# Side-chain swaps in a minibinder for a YprB ribonuclease H-like protein

The target is a YprB ribonuclease H-like domain-containing protein from the Patescibacteria group.

Target sequence: MAGKEVVLDIETANTFQEVGAYDHSKLVISVIGCYFYETDEYKAYETHELADLWPRLERCDRIIGYNTKGFDLPVMNNYYPGNFLTFSNLDIMEEIERSLGHRLKLDDVASACLGYGKTGHGLQAVEWWKQGKKDEVKKYCLDDVRVTKELYEYGLKYQALAYADRLGGRKGIPVDFVHKAAEKATINLTMPF

Starting binder: MTDEELKEKAKALLNELRELMGGEPTKEEAEDFIWYQMSDSDEDAEFIFAYENGRLEYPKKLQ

Predicted starting complex, target first:
Amino acid sequence: MAGKEVVLDIETANTFQEVGAYDHSKLVISVIGCYFYETDEYKAYETHELADLWPRLERCDRIIGYNTKGFDLPVMNNYYPGNFLTFSNLDIMEEIERSLGHRLKLDDVASACLGYGKTGHGLQAVEWWKQGKKDEVKKYCLDDVRVTKELYEYGLKYQALAYADRLGGRKGIPVDFVHKAAEKATINLTMPF
Amino acid sequence: MTDEELKEKAKALLNELRELMGGEPTKEEAEDFIWYQMSDSDEDAEFIFAYENGRLEYPKKLQ
Repeated sequence: MAGKEVVLDIETANTFQEVGAYDHSKLVISVIGCYFYETDEYKAYETHELADLWPRLERCDRIIGYNTKGFDLPVMNNYYPGNFLTFSNLDIMEEIERSLGHRLKLDDVASACLGYGKTGHGLQAVEWWKQGKKDEVKKYCLDDVRVTKELYEYGLKYQALAYADRLGGRKGIPVDFVHKAAEKATINLTMPF
Repeated sequence: MTDEELKEKAKALLNELRELMGGEPTKEEAEDFIWYQMSDSDEDAEFIFAYENGRLEYPKKLQ
């Protein structure tokens, strides 16, 4: 797959509880972790580095994440003059909910699909950042990016995800992660290159 | 975590959200907030709770 897709996840320096309002515009980004398919590169960006990130996102074919439409993109919009929700996006949690009728944790789906799961808690990353443990926050963020990337690839390969129900039975979740713009471009034949 | 413990945690989170908003959340806002707060590694993602008389409803069946 030679796409220009980007898998991303953010961490924040504060919480809704700390700001006293359920308002994404009041959250402060600590780290944005990315995986770039175009260059096969993982990279973590702090807020002073976001000007280097925005052009890469503007050129990407699709942003991929887990609950990104509900959290990451609204918070990222605080730092961006446009609106990332208008970009082409694949939100894996949204696709699970559309297919299954309810949400699942990334860790539970990843455990069933990949045999391993998440690396910690999002609220723990807020505490690490306050303690000046920037490397821990970056590592946590990029590990979640890696898990999300591998889950995306699983869903592409099998056209389904899986989870373990309460009784230990493995259940399938039909999904379609194929990027229609890329599929259409392949079929369209408007350019010989 | 038992179904009742999850239900009590979800109720507490919903009340917290109401205080943060100074009002009643939409179903989507409540689901986003509660799910985000409950998504840590110690919680069972197969548990979905019902919100009685509320705007948030989760299936309780896990099969």

Every structure and binding outcome here is a computed prediction, not a measurement.

## 1. F33Y + D40I + E46R

This mutant's affinity probably rises above that of the start, making it the running best. The start has no reliable placement, so no single swap can take credit. Binder Y33 now lies against target Y22 and hydrogen-bonds to target Q17 through its added hydroxyl. The binder's loop residue I40 meets target L123, with a backbone hydrogen bond to H121. Binder R46 only grazes target D108 and A164 through R166.

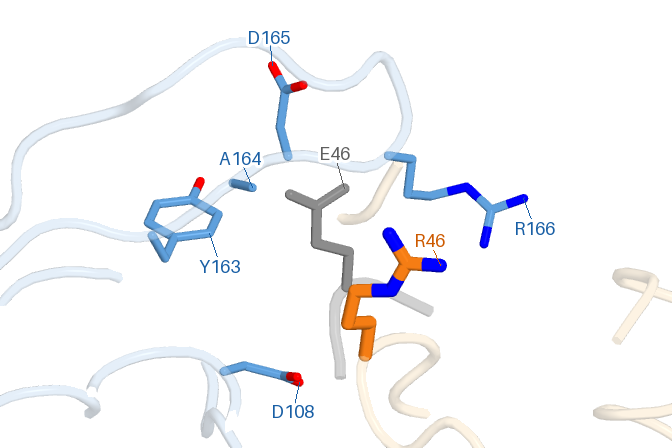
E46R near target D108 and Y163 through R166, with the old side chain gray, the new one orange and target residues blue. Here and below, any dashes link polar atoms that lie close in one sampled model; the text counts only contacts that most of the models share.

## 2. Y36F + E43D + L62R

With these swaps, binding is expected to fall far below the running best. Previously, binder Y36 touched target F16 and F71, binder E43 made a backbone hydrogen bond to target K105, and binder L62 rested on target H102. The mutant cannot be placed reliably, leaving the cause unclear.

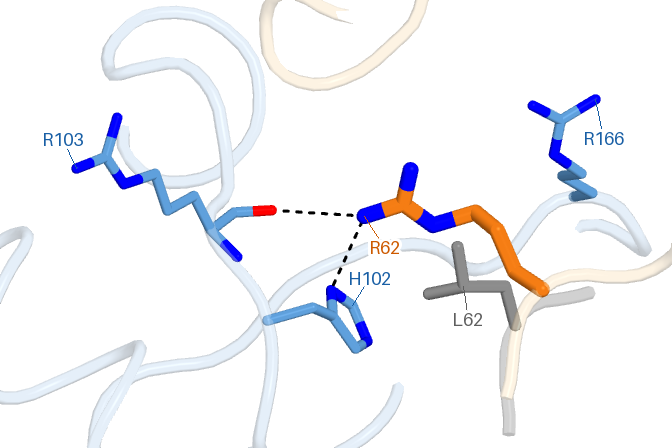
L62R beside target H102, R103 and R166.

## 3. D32N + Y36W + M38F

These swaps lower predicted affinity. In the binder's second helix, neutral N32 makes a hydrogen bond to target R103 where D32 made a salt bridge, a plausible cost. Binder W36 keeps the tyrosine's contacts with target F16 and F71, while binder position 38 still just brushes target K105.

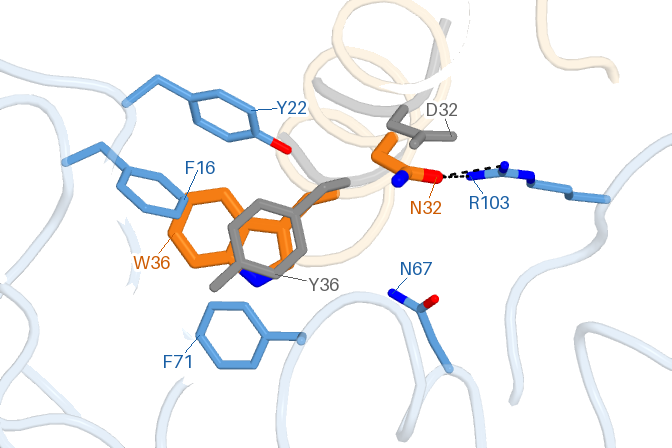
Y36W and D32N with target F16, Y22, N67, F71 and R103.

## 4. M21K + D42S + A45M

Affinity probably increases, and this mutant becomes the running best. The binder shifts position. In its third helix, D42 only skimmed target H121, whereas S42 nestles against target L104 and hydrogen-bonds to D108 and the K105 backbone. A small, neutral hydroxyl plausibly suits acidic D108 better than a carboxylate would, though the swap is not isolated. Binder K21 engages target Y22 more fully than methionine did, and binder M45 gives up alanine's contact with target K105.

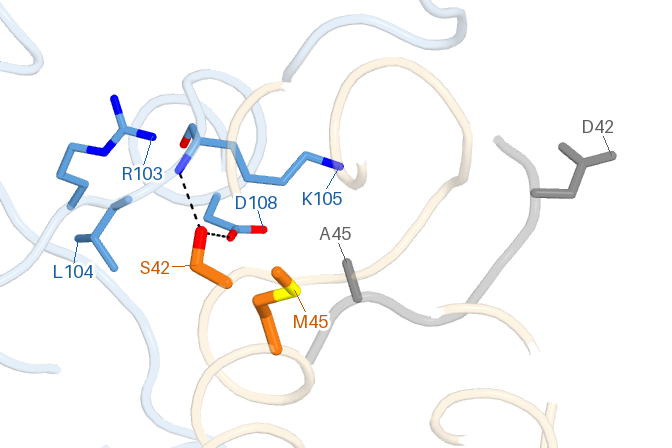
D42S and A45M near target R103, L104, K105 and D108, with the old binder laid onto the new pose.

## 5. D3Q + S41Y + R46G

Binding is expected to drop sharply relative to the running best. Binder Q3 lacks the charge for D3's salt bridge to target R166, and binder G46 has no side chain to replace R46 against target H102. Binder Y41 finds no lasting partner, where serine lightly touched target K105 and D108. The binder also moves, losing backbone hydrogen bonds to target Y22 and R103.

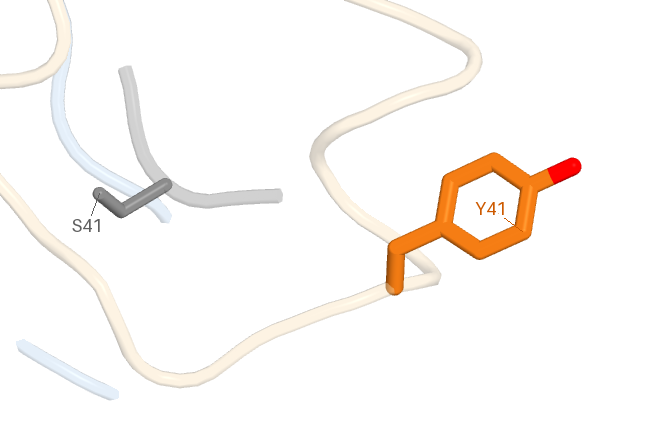
S41Y, with the old binder laid onto the new pose and no target residue close enough to draw.

## 6. E31L + I40M + R46E

These swaps greatly reduce predicted affinity. Binder L31 forfeits E31's salt bridge to target R103. As the binder repositions, its M40 trades a backbone hydrogen bond to target K105 for contacts with H121 through L123. Binder E46 leaves target H102 to pair with R166, which loses binder D3. The new contacts apparently do not compensate.

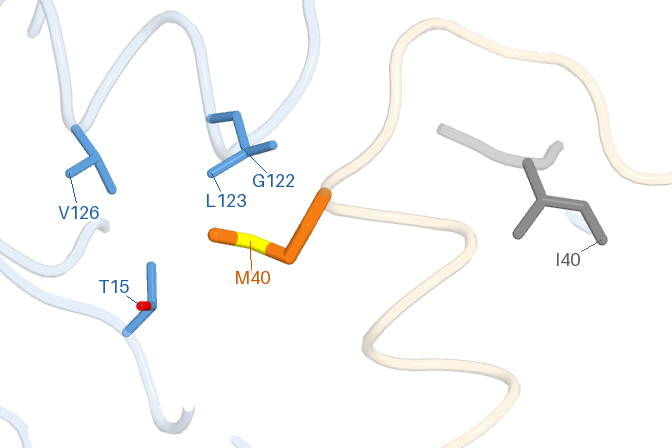
I40M near target T15, G122, L123 and V126, with the old binder laid onto the new pose.

## 7. L17W + Y33I + I40E

Affinity probably sinks well below the running best, and no dependable complex emerges. Binder L17 and Y33 both lay against target Y22, with Y33 also reaching F16 and Q17. Enlarging one and removing the other's ring may spoil that fit. Binder position 40, whose backbone bonded to target K105, also gains a charge.

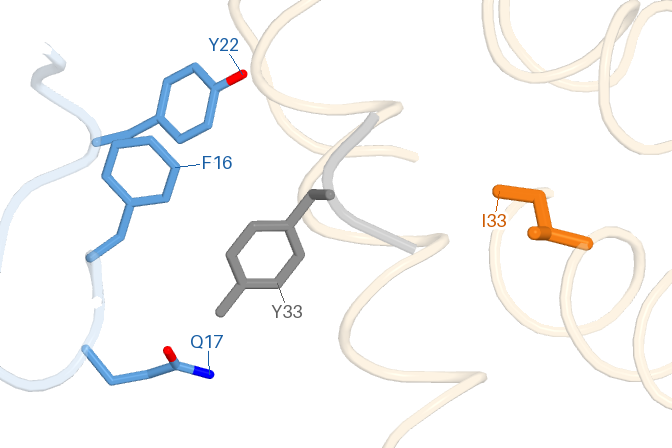
Y33I near target F16, Q17 and Y22, with the mutant laid onto the earlier design's pose.

## 8. S39D + N53G

Binding is expected to stay about level, so the running best stands. In the binder's loop, D39 forms a salt bridge with target K105, which serine hardly reached. Binder position 53 has no stable target contact either way. The bridge might be offset by binder Y36 leaving target G122, or by glycine loosening the third helix.

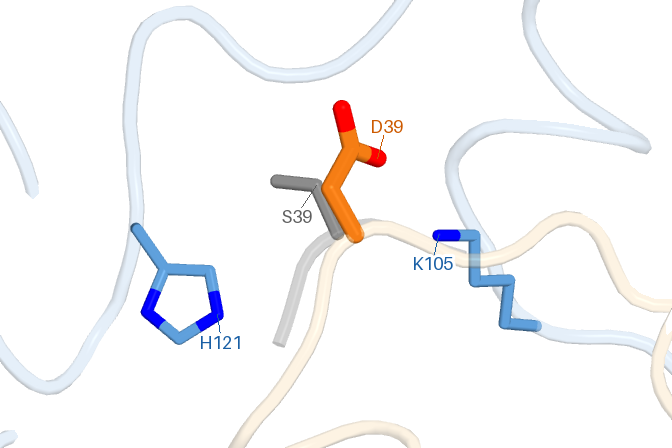
S39D beside target K105 and H121.

## 9. E16K + L20F + E28D

These swaps decrease predicted affinity. In the binder's first helix, F20 still covers target G20 through Y22 and reaches Q17, but loses leucine's F16 contact and backbone hydrogen bond to Y22. Binder K16 gives up a faint touch on target Q17. Binder D28 gains a salt bridge to target R103 yet stays near like-charged E97. The lost contacts may outweigh that bridge.

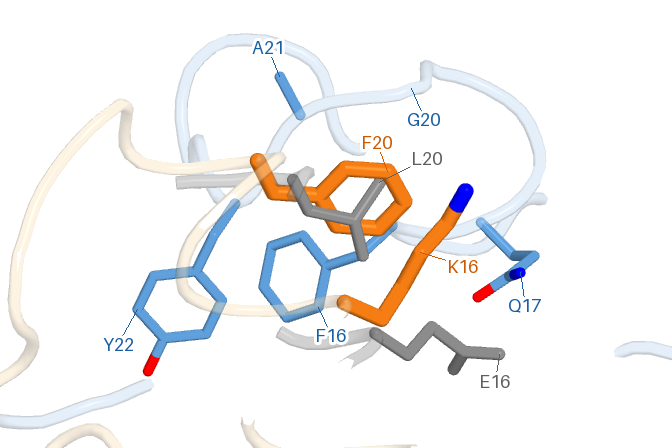
L20F and E16K with target F16, Q17 and G20 through Y22.

## 10. D3E + L17S + Q37W

This mutant's affinity probably falls a long way below the running best. The swaps alter the binder's salt bridge from D3 to target R166, nonpolar contact from L17 to target Y22, and hydrogen bond from Q37 to target Q17. With no credible bound structure, their effects cannot be separated.

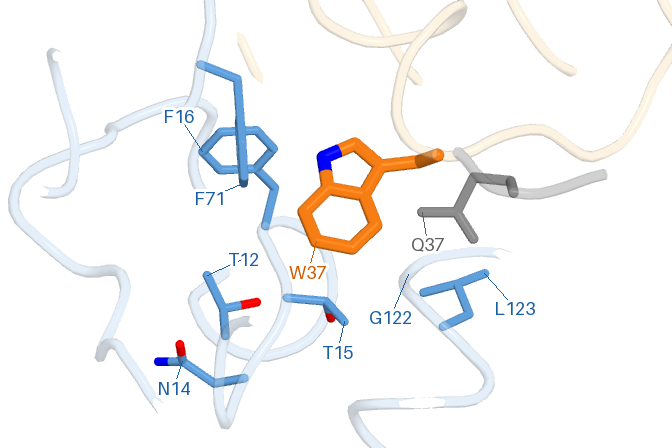
Q37W near target T12, N14, T15, F16, F71, G122 and L123.

## 11. Y33W + S42H + E43F

Binding is expected to weaken substantially. Binder H42, perhaps too bulky for serine's niche, abandons target L104, K105 and D108 for H121, and the binder shifts. Binder W33 keeps target F16 and Y22 but loses Q17. Binder F43 only skims target K105, whereas E43 lay against target Y163 and D165.

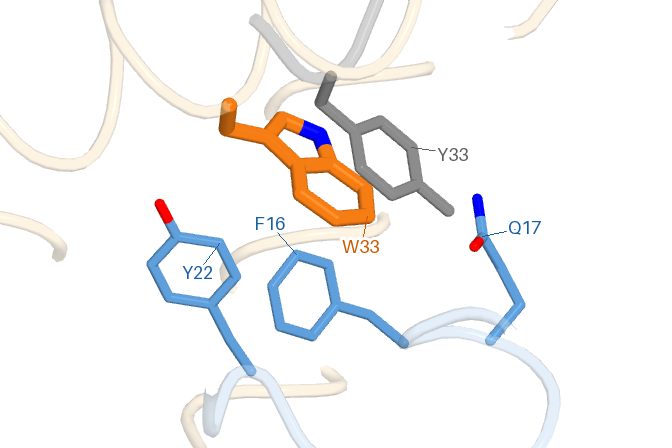
Y33W beside target F16, Q17 and Y22.

## 12. Y33F + F47Y

This pair lowers predicted affinity. Binder F33 preserves the ring contacts with target F16, Q17 and Y22 but has no hydroxyl to bond with Q17. Binder position 47 rests on target R166 either way. The missing hydrogen bond is a likely contributor, though F47Y cannot be excluded.

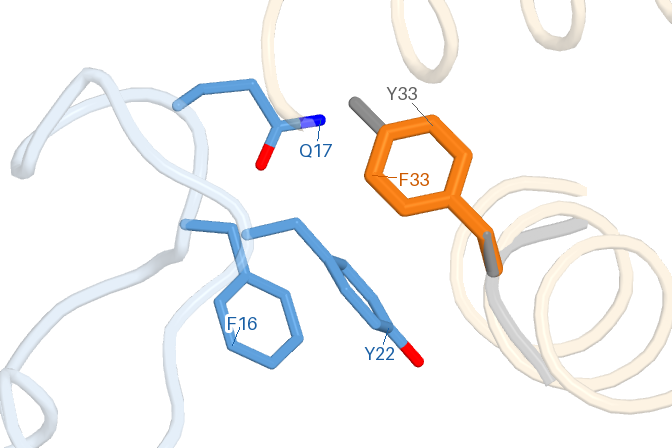
Y33F beside target F16, Q17 and Y22.

## 13. E16D + E31M + S42Y

Affinity probably ends up far beneath the running best, with no trustworthy placement. Binder E16 had only grazed target Q17, so suspicion falls on the other swaps. Binder M31 cannot form a salt bridge with target R103, and binder Y42 may crowd serine's site beside target K105 and D108.

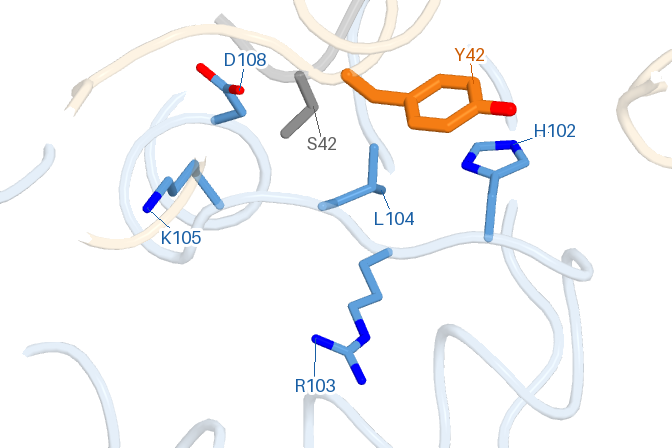
S42Y near target H102 through K105 and D108.

## 14. Q37V + S39D

Binding is expected to increase, making this the running best. Binder D39 again pairs with target K105. Binder V37 surrenders glutamine's hydrogen bond to target Q17 and lightly touches H121 and L123. Nearby, binder Y36 gains target T15 and a hydrogen bond to the F16 backbone, while binder W35 gains a backbone bond to target H121. Since S39D brought no gain alongside N53G, valine may help by letting these neighbors settle, though it is never tested alone.

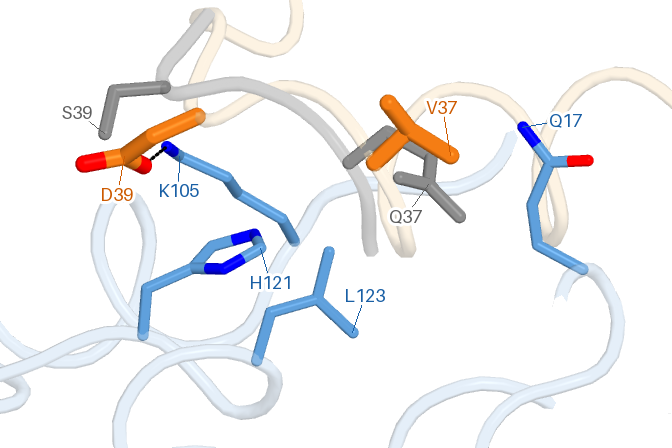
Q37V and S39D with target Q17, K105, H121 and L123.

## 15. E31Q + Y33W + W35D

These swaps cut predicted affinity steeply. Binder D35 keeps the backbone bond to target H121 but loses tryptophan's broad contact with M93 and R103 through K105, plausibly a major cost. Binder Q31 loses the salt bridge to target R103. Binder W33 retains target F16 and Y22 and adds Q17.

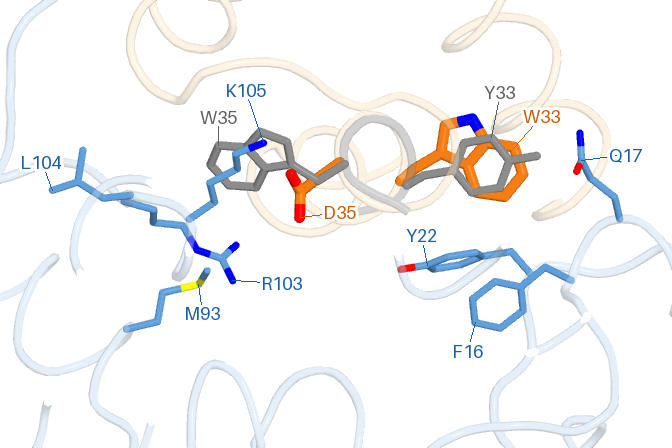
W35D and Y33W with target F16, Q17, Y22, M93 and R103 through K105.

## What the predictions favor

Mutant 14 is the overall best, predicted to bind far better than the start, with a confidently modelled interface. It carries M21K + F33Y + Q37V + S39D + D40I + D42S + A45M + E46R.

Final binder: MTDEELKEKAKALLNELRELKGGEPTKEEAEDYIWYVMDISSEDMRFIFAYENGRLEYPKKLQ

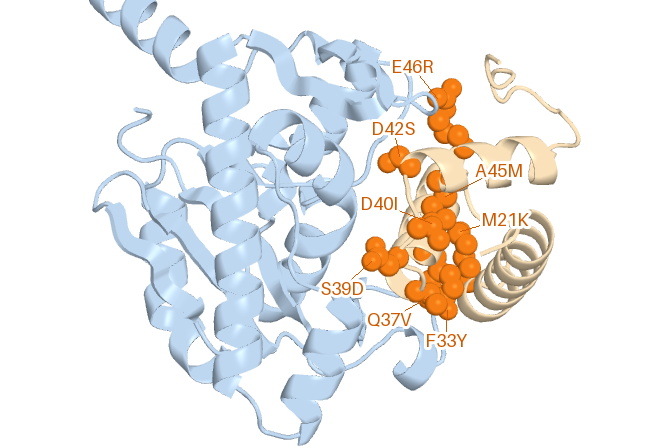
The final complex, with the target pale blue, the binder pale orange and side chains that differ from the start as orange spheres.

Because swaps come in groups, the preferences at individual positions are inferences. Around target F16 and Y22, the predictions favor leucines at binder positions 17 and 20 and tyrosines at 33 and 36. Y33 no longer bonds to target Q17 in the final design, so its hydroxyl's role remains uncertain.

Along target R103 through D108, they favor acids at binder 31 and 32 for R103, a broad tryptophan at 35, and a small serine at 42 that bonds to K105 and D108. Binder D39 pairs with target K105, but accompanies a gain only alongside V37. Binder I40 contributes a backbone bond to target K105, and binder R46 rests on target H102.

The predictions argue against neutralizing the acids facing target R103, adding bulk at binder 42, or stripping the aromatic rings from binder 33 and 35. A new salt bridge does not ensure better predicted binding, especially when existing packing or backbone bonds are lost along with it.